# Nanobody mutations against a Segetibacter aerophilus sigma-70 region 2 protein

The target was the RNA polymerase sigma-70 region 2 domain-containing protein of Segetibacter aerophilus.

Target sequence: MTKSKIMRSSVEEDLLKVLLNNPSDGITELYDVYASVIYGSILKTVNDTDKASDILLEVFKEFIARVKAAQIGEETIFFCLYKIAQRIK

Starting nanobody, numbered sequentially along its chain: EVQLVESGGGLVQPGGSLRLSCTASGMTSNRNVMGWYRQAPGNQRELAATIFRRGSTRYADSVKGRFTISRDKNTVYLQMNSLKPEDTAVYYCHLFAVGGGGEELDYWGQGTQVTVSS

Computed backbone of the complex, before any changes:
Amino acid sequence: MTKSKIMRSSVEEDLLKVLLNNPSDGITELYDVYASVIYGSILKTVNDTDKASDILLEVFKEFIARVKAAQIGEETIFFCLYKIAQRIK
Amino acid sequence: EVQLVESGGGLVQPGGSLRLSCTASGMTSNRNVMGWYRQAPGNQRELAATIFRRGSTRYADSVKGRFTISRDKNTVYLQMNSLKPEDTAVYYCHLFAVGGGGEELDYWGQGTQVTVSS
């Protein structure tokens, strides 16, 4: 089962390299690509815009912390963000 | 169906300039990352430049100061100045997006040849 391993795109590999070296440089780009999709996913389950916004912020903070700690596996960035969102809810 | 159509490649002398363009048709939004990758014979495909929806750019070290990426909605341009023989490659337009369901979408153009030779 390759269920735990997902191929990342060249854009994701490049973004992770920037985030790993200096998260401040990449955070705007990370948010630009992923925030609305993750927010939509969160909103579907909590059905409360204020709660969803708070969770989204916490998801991105946790993701950045994991990048700095070298705790990002081979999963896509979306999947990592999604799993964090599921844990926080 | 997304299609990427490149243009602007060709033969140029060292020190010359070329401008590549690529239009993504079939996109319903501009929420995407566009860029140019290049592949010389015998080498792996490598990043030349990327540009994000909000205009943030990134460049390979080998092209910084010589190449400028820009975009207008779903059309991306690469201005290549001070071209060197080492820039000879097939240049591929690339588009990355995340769909509403979270699926990651990668689209590649067919490539356009850039040859820098005296």
């Amino acid at each position: 089962m390759t269920k735990s391993k997902i191929m990342r795109s060249s854009v994701e590999e490049d973004l992770l390299k920037v985030l790993l070296n200096n998260p401040s440089d990449g955070i705007t780009e990370l948010y630009d690509v992923y925030a609305s999709v993750i927010y939509g996913s969160i909103l579907k389950t909590v059905n409360d815009t204020d709660k969803a916004s708070d969770i989204l912020l916490e998801v991105f903070k946790e993701f950045i912390a994991r990048v700095k700690a070298a705790q990002i596996g081979e999963e896509t960035i979306f999947f990592c963000l999604y799993k964090i969102a599921q844990r926080i809810k | 169906e997304v299609q990427l159509v490149e243009s602007g490649g060709g033969l140029v002398q060292p020190g010359g300039s070329l401008r590549l363009s690529c239009t993504a048709s079939g996109m319903t939004s501009n929420r995407n990352v566009m860029g140019w990758y290049r592949q010389a014979p015998g080498n792996q495909r490598e990043l030349a430049a990327t540009i994000f929806r909000r205009g943030s750019t990134r460049y390979a070290d080998s092209v910084k100061g010589r190449f400028t990426i820009s975009r207008d909605k779903n059309t991306v341009y690469l201005q290549m100045n001070s071209l060197k023989p080492e820039d000879t490659a097939v240049y591929y337009c690339h588009l990355f997006a995340v769909g509403g369901g979270g699926e990651e979408l990668d689209y590649w153009g067919q490539g356009t040849q850039v040859t820098v030779s005296s």

All structures and outcomes here came from computational prediction rather than measurement, and real binding may differ.

Trial 1. R53H replaced a CDR2 arginine that lay against target D32 in a salt bridge. The mutant was predicted to engage the target far more tightly than the starting design, and became the baseline. H53 hydrogen-bonded to D32 through its backbone. Binder R58 gained a hydrogen bond to the target's D25 backbone and binder V98 reached target F78, while binder R31 and R58 lost contacts with target D32 and D14, respectively. The gain may have come from this wider resettling.

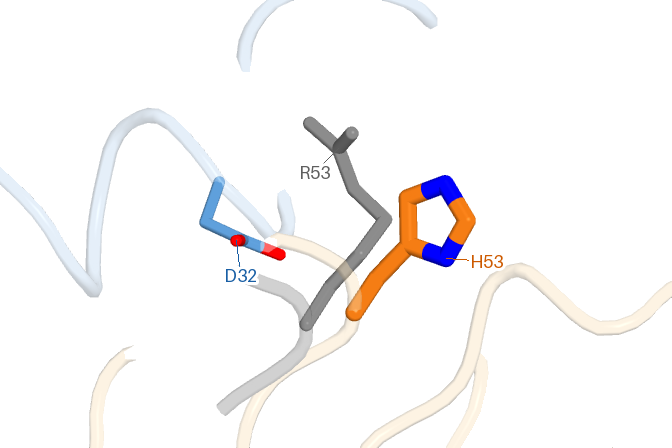
R53H beside target D32, with the old side chain gray, the new one orange and the target blue. Here and below, any dashes link polar atoms that lie close in one sampled model; the discussion ignores those that don't recur across predictions.

Trial 2. F52S removed a CDR2 ring that rested on target E29 and V33. It made the binder far less sticky in the prediction and was dropped. No reliable binding pose emerged, probably because serine was too small and polar to cover the same surface.

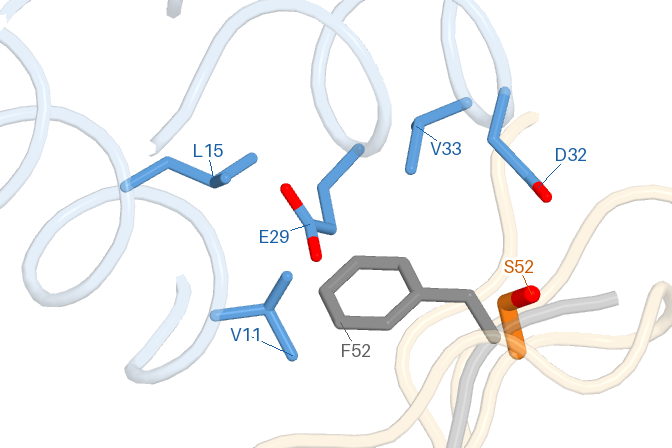
F52S laid onto the earlier design's pose, near target V11, L15, E29, D32 and V33.

Trial 3. V33A+H53S changed a CDR1 valine touching target V11 and the histidine whose backbone bonded to target D32. This variant was predicted to bind far less tightly than the baseline and was discarded. It could not be placed on the target with confidence. Alanine may have left a gap beside V11, but neither mutation was tested alone.

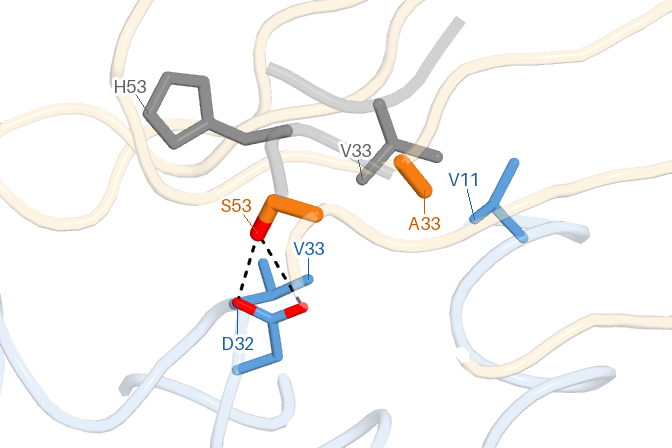
V33A+H53S with target V11, D32 and V33.

Trial 4. S56Y+T57K altered two CDR2 neighbors: S56 touched and hydrogen-bonded to target E29, while T57 had no lasting contact. Under these mutations the modelled interface became much weaker, and the baseline stood. Y56 leaned on target T28 instead, K57 found no partner, and binder R58 lost its bond to target D25. Tyrosine may have been too long to bond where serine had, though the lysine could also have contributed.

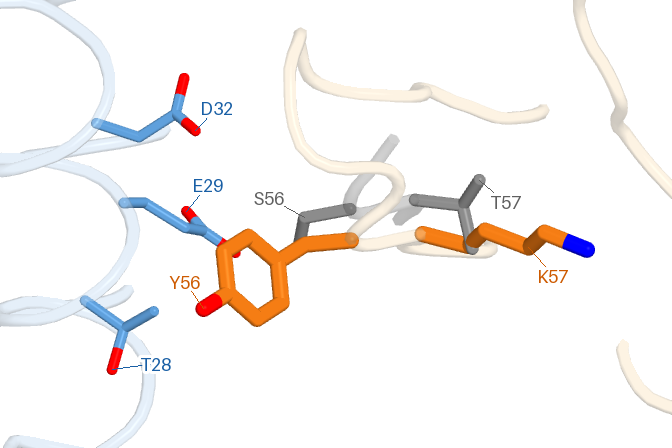
S56Y+T57K with target T28, E29 and D32.

Trial 5. F96W enlarged a CDR3 ring that sat against target S9, V11 and E12. The predicted change in binding was a large decrease, so it was not kept. W96 still touched V11 and E12, reached target V33 and hydrogen-bonded to target S9, as did binder E104. However, binder V33 lost target V11, and framework Y37 lost target S10 and D14. The larger ring apparently made its contacts at its neighbors' expense.

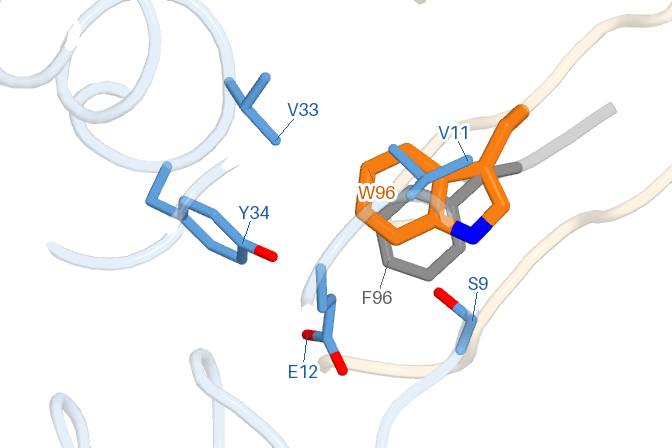
F96W with target S9, V11, E12, V33 and Y34.

Trial 6. E104N replaced a CDR3 glutamate that touched target T76 and lay close to the like charge of target E12. The modelled interface was plausibly more stable, and E104N joined R53H in the baseline. N104 hydrogen-bonded to E12 and to the backbone of target M7. The neutral amide likely helped by turning a repulsion between two acids into a hydrogen bond.

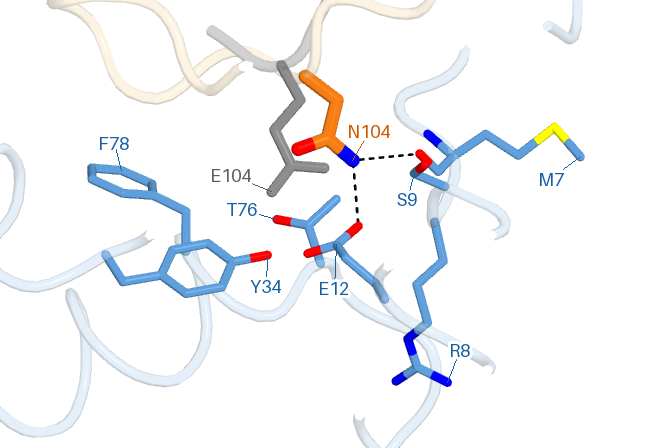
E104N with target M7, R8, S9, E12, Y34, T76 and F78.

Trial 7. F96W was tried on the new baseline, where F96 still met target S9, V11 and E12. The binder bearing it was predicted to engage less tightly, and it was set aside. W96 kept those contacts and added target V33 and Y34. Binder R31 reached target S36, and binder Y37 touched and hydrogen-bonded to target V11. Yet binder V33 again lost V11, suggesting that tryptophan crowded this spot.

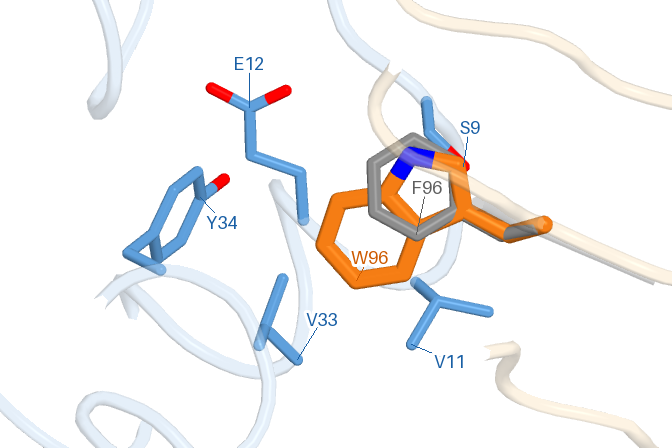
F96W on the N104 background, with target S9, V11, E12, V33 and Y34.

Trial 8. G102S added a side chain to a CDR3 glycine that only grazed target F78. This left the binder far less sticky in the model, and the baseline was unchanged. S102 lay against target F79, while binder N104 traded its bond to target M7 for contact with target T76. The loop may have needed glycine's backbone freedom here.

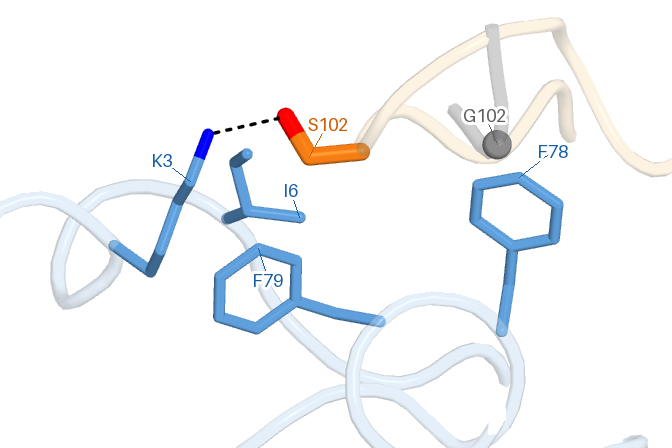
G102S with target K3, I6, F78 and F79, the old binder laid onto the new pose.

Trial 9. S56H+G102L replaced the serine bonded to target E29 and the glycine at the edge of target F78. The pair was expected to bind less tightly than the baseline and was not carried forward. H56 kept a hydrogen bond to E29 and also touched target D25 and T28, whereas L102 held no steady contact. Binder F52 gained target D32, and binder N104 gained target T76. The contacts did not explain the decline, although losing G102 had already proved costly by itself.

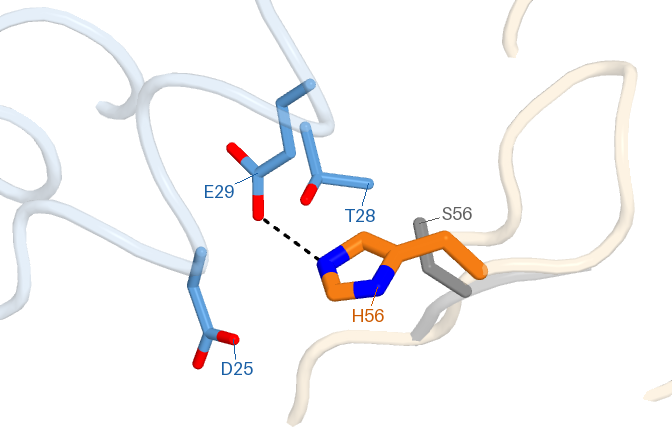
S56H with target D25, T28 and E29.

Trial 10. R54Y+R58K changed two CDR2 arginines. R54 lay against target D32 and bonded to it through its backbone, while R58 touched target V18, bonded to the target's D25 backbone and formed a salt bridge with target E29. The computed interface became much weaker, and both mutations were dropped. The binder took a different pose, with Y54 against target D50, S53 and D54, and K58 paired with target E58. One or both arginines probably helped anchor it at the original acidic patch.

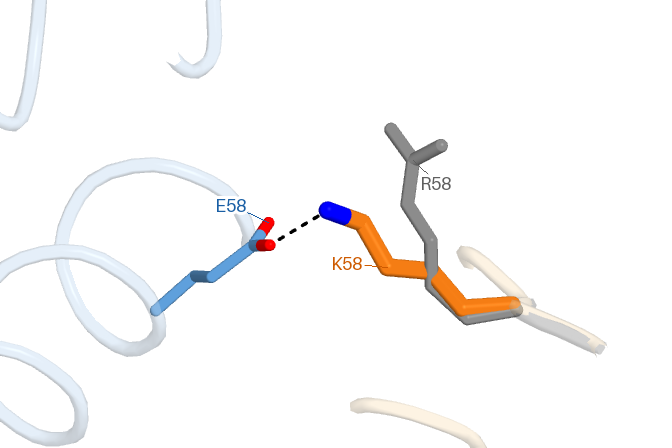
R58K with target E58, the old binder laid onto the new pose.

Trial 11. N104V replaced the asparagine that hydrogen-bonded to target E12 and the target's M7 backbone. Predicted binding showed a large decrease, so asparagine stayed. V104 touched only target T76, and over in CDR2, H53 and S56 lost their hold on target D32 and E29. Valine's side chain cannot hydrogen-bond, which suggested that this position needed a polar group as well as relief from negative charge.

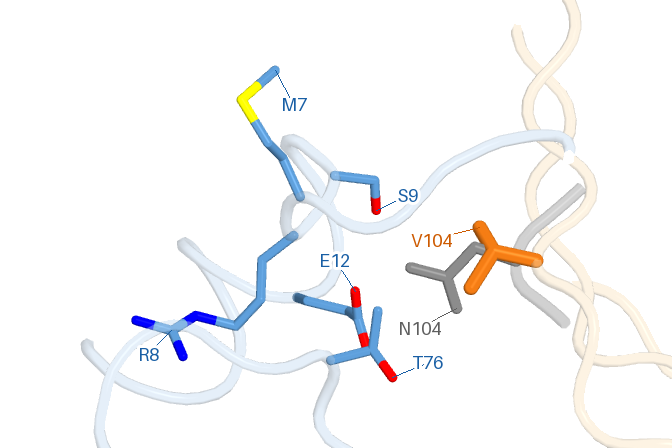
N104V with target M7, R8, S9, E12 and T76.

Trial 12. G101L changed another CDR3 glycine that just brushed target F78. The modelled interface was about as stable as before, and the baseline was retained. L101 also made only glancing contact with F78, so the extra bulk probably sat outside the interface.

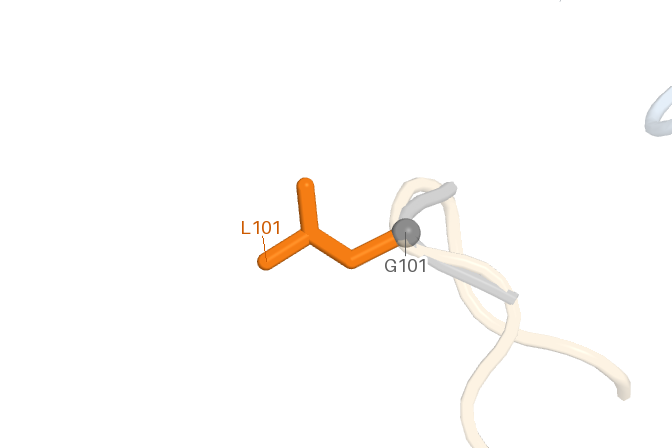
G101L, with no target residue near enough to be drawn.

Trial 13. N32Y+H53R changed a CDR1 asparagine with no steady target contact and returned position 53, then backbone-bonded to target D32, to arginine. This binder was predicted to engage more tightly and became the baseline. R53 regained its packing and salt bridge with D32, while Y32 stayed off the target. Framework L47 and CDR2 T50 took over target S10 and D14 from binder Y37, with T50 hydrogen-bonding to D14, and binder F52 lost target V33. Since histidine had beaten arginine in trial 1, the preference at 53 seemed to depend on its surroundings. Y32 may have acted through loop shape, but its share was not isolated.

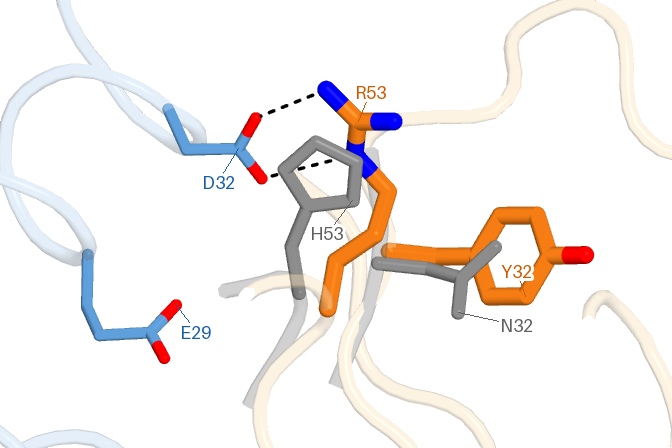
N32Y+H53R with target E29 and D32, the old binder laid onto the new pose.

Trial 14. G55Y+V98L enlarged a CDR2 glycine whose backbone bonded to target E29 and a CDR3 valine nestled against target Y34 and V37. Together they made the binder far less sticky in the prediction and were rejected. No dependable pose was found. Tyrosine may have strained the CDR2 turn, or leucine may have overfilled the space by Y34 and V37.

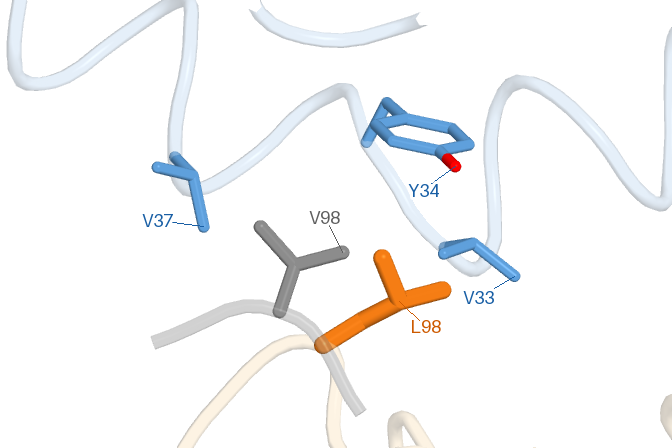
V98L laid onto the earlier design's pose, near target V33, Y34 and V37.

Trial 15. R53G+G101L removed the arginine paired with target D32 and lengthened the residue skimming target F78. This variant was expected to bind less tightly, and the baseline held. G53 made only a backbone hydrogen bond to D32, L101 still scarcely met F78, and binder L47 and T50 lost target S10 and D14. G101L had been neutral on the previous baseline, so R53G was the likelier cause.

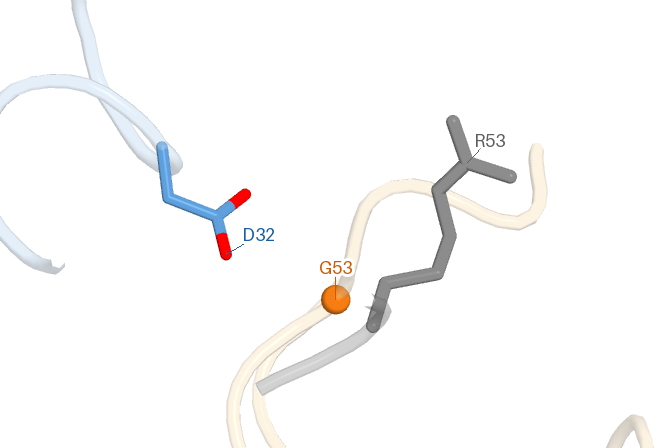
R53G with target D32, the old binder laid onto the new pose.

Trial 16. F52L+S56G trimmed two CDR2 residues. F52 covered target D14, L15 and E29, while S56 touched target V18 and bonded to E29 through both backbone and side chain. The modelled interface became much weaker, and neither mutation was kept. L52 retained L15 and E29 but not D14, and G56 hardly reached E29. Binder R53 gained a backbone bond to E29, but binder L47 and T50 lost target S10 and D14. Lost ring surface and lost hydrogen bonds could both have contributed.

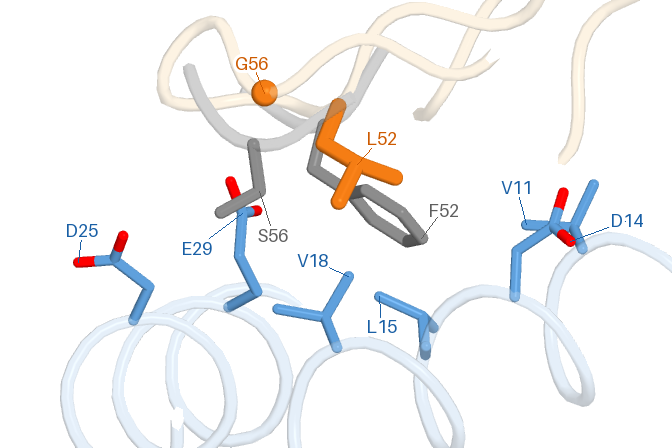
F52L+S56G with target V11, D14, L15, V18, D25 and E29.

Trial 17. F96Y+G102Y changed the CDR3 ring lying on target V11 and E12 and the glycine grazing target V37 and F78. The predicted change in binding was a large decrease, and the baseline remained. The pose shifted: Y96 added target S9 and a hydrogen bond to target Y34, while Y102 found no steady partner. Binder Y37, F52 and R53 gained contacts, but binder V33, L47 and T50 lost their hold on target V11, S10 and D14. Both positions had resisted larger residues before, so either mutation could have been responsible.

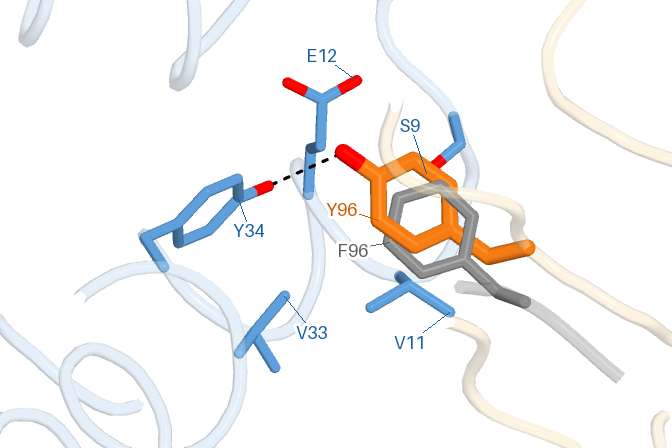
F96Y with target S9, V11, E12, V33 and Y34.

The best design was the baseline from trial 13, which differed from the start by N32Y+E104N, position 53 having returned to arginine. It was predicted to bind far better than the start, with a confidently modelled interface.

Final sequence: EVQLVESGGGLVQPGGSLRLSCTASGMTSNRYVMGWYRQAPGNQRELAATIFRRGSTRYADSVKGRFTISRDKNTVYLQMNSLKPEDTAVYYCHLFAVGGGGENLDYWGQGTQVTVSS

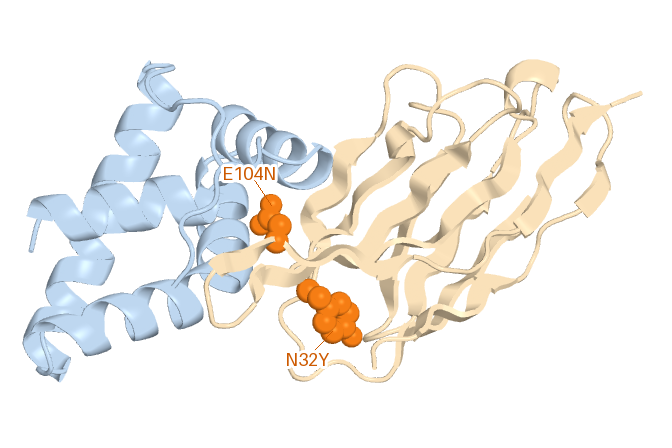
The whole final complex, with the target pale blue, the binder pale orange and the side chains that differ from the start as orange spheres.

Against this target, the predictions favored a basic and polar CDR2 facing the acidic D14, E29 and D32. In the final binder, R58 formed a salt bridge with target D14 and R53 with target D32, although histidine had also served well at 53. Binder T50 hydrogen-bonded to D14, and R54, G55 and S56 all bonded to E29 through their backbones, with the serine adding its small hydroxyl. Binder position 52 favored phenylalanine, spread across target D14, L15 and E29.

The rest of the interface favored closely fitted hydrophobic side chains: binder V33 and F96 on target V11, binder V98 on target Y34 and V37, and framework L47 by target S10. Beside target E12, binder position 104 did best with a neutral hydrogen-bonding residue, asparagine.

The predictions argued against an acid or valine at binder position 104, a larger ring at 96, a smaller residue at 52 and any of the tested replacements for G102, while 101 tolerated leucine. Support for keeping binder V33, R54, G55, S56, R58 and V98 was less direct, since they were only mutated in pairs. Extra contacts from a bulkier side chain were not favored when they came at the cost of existing ones.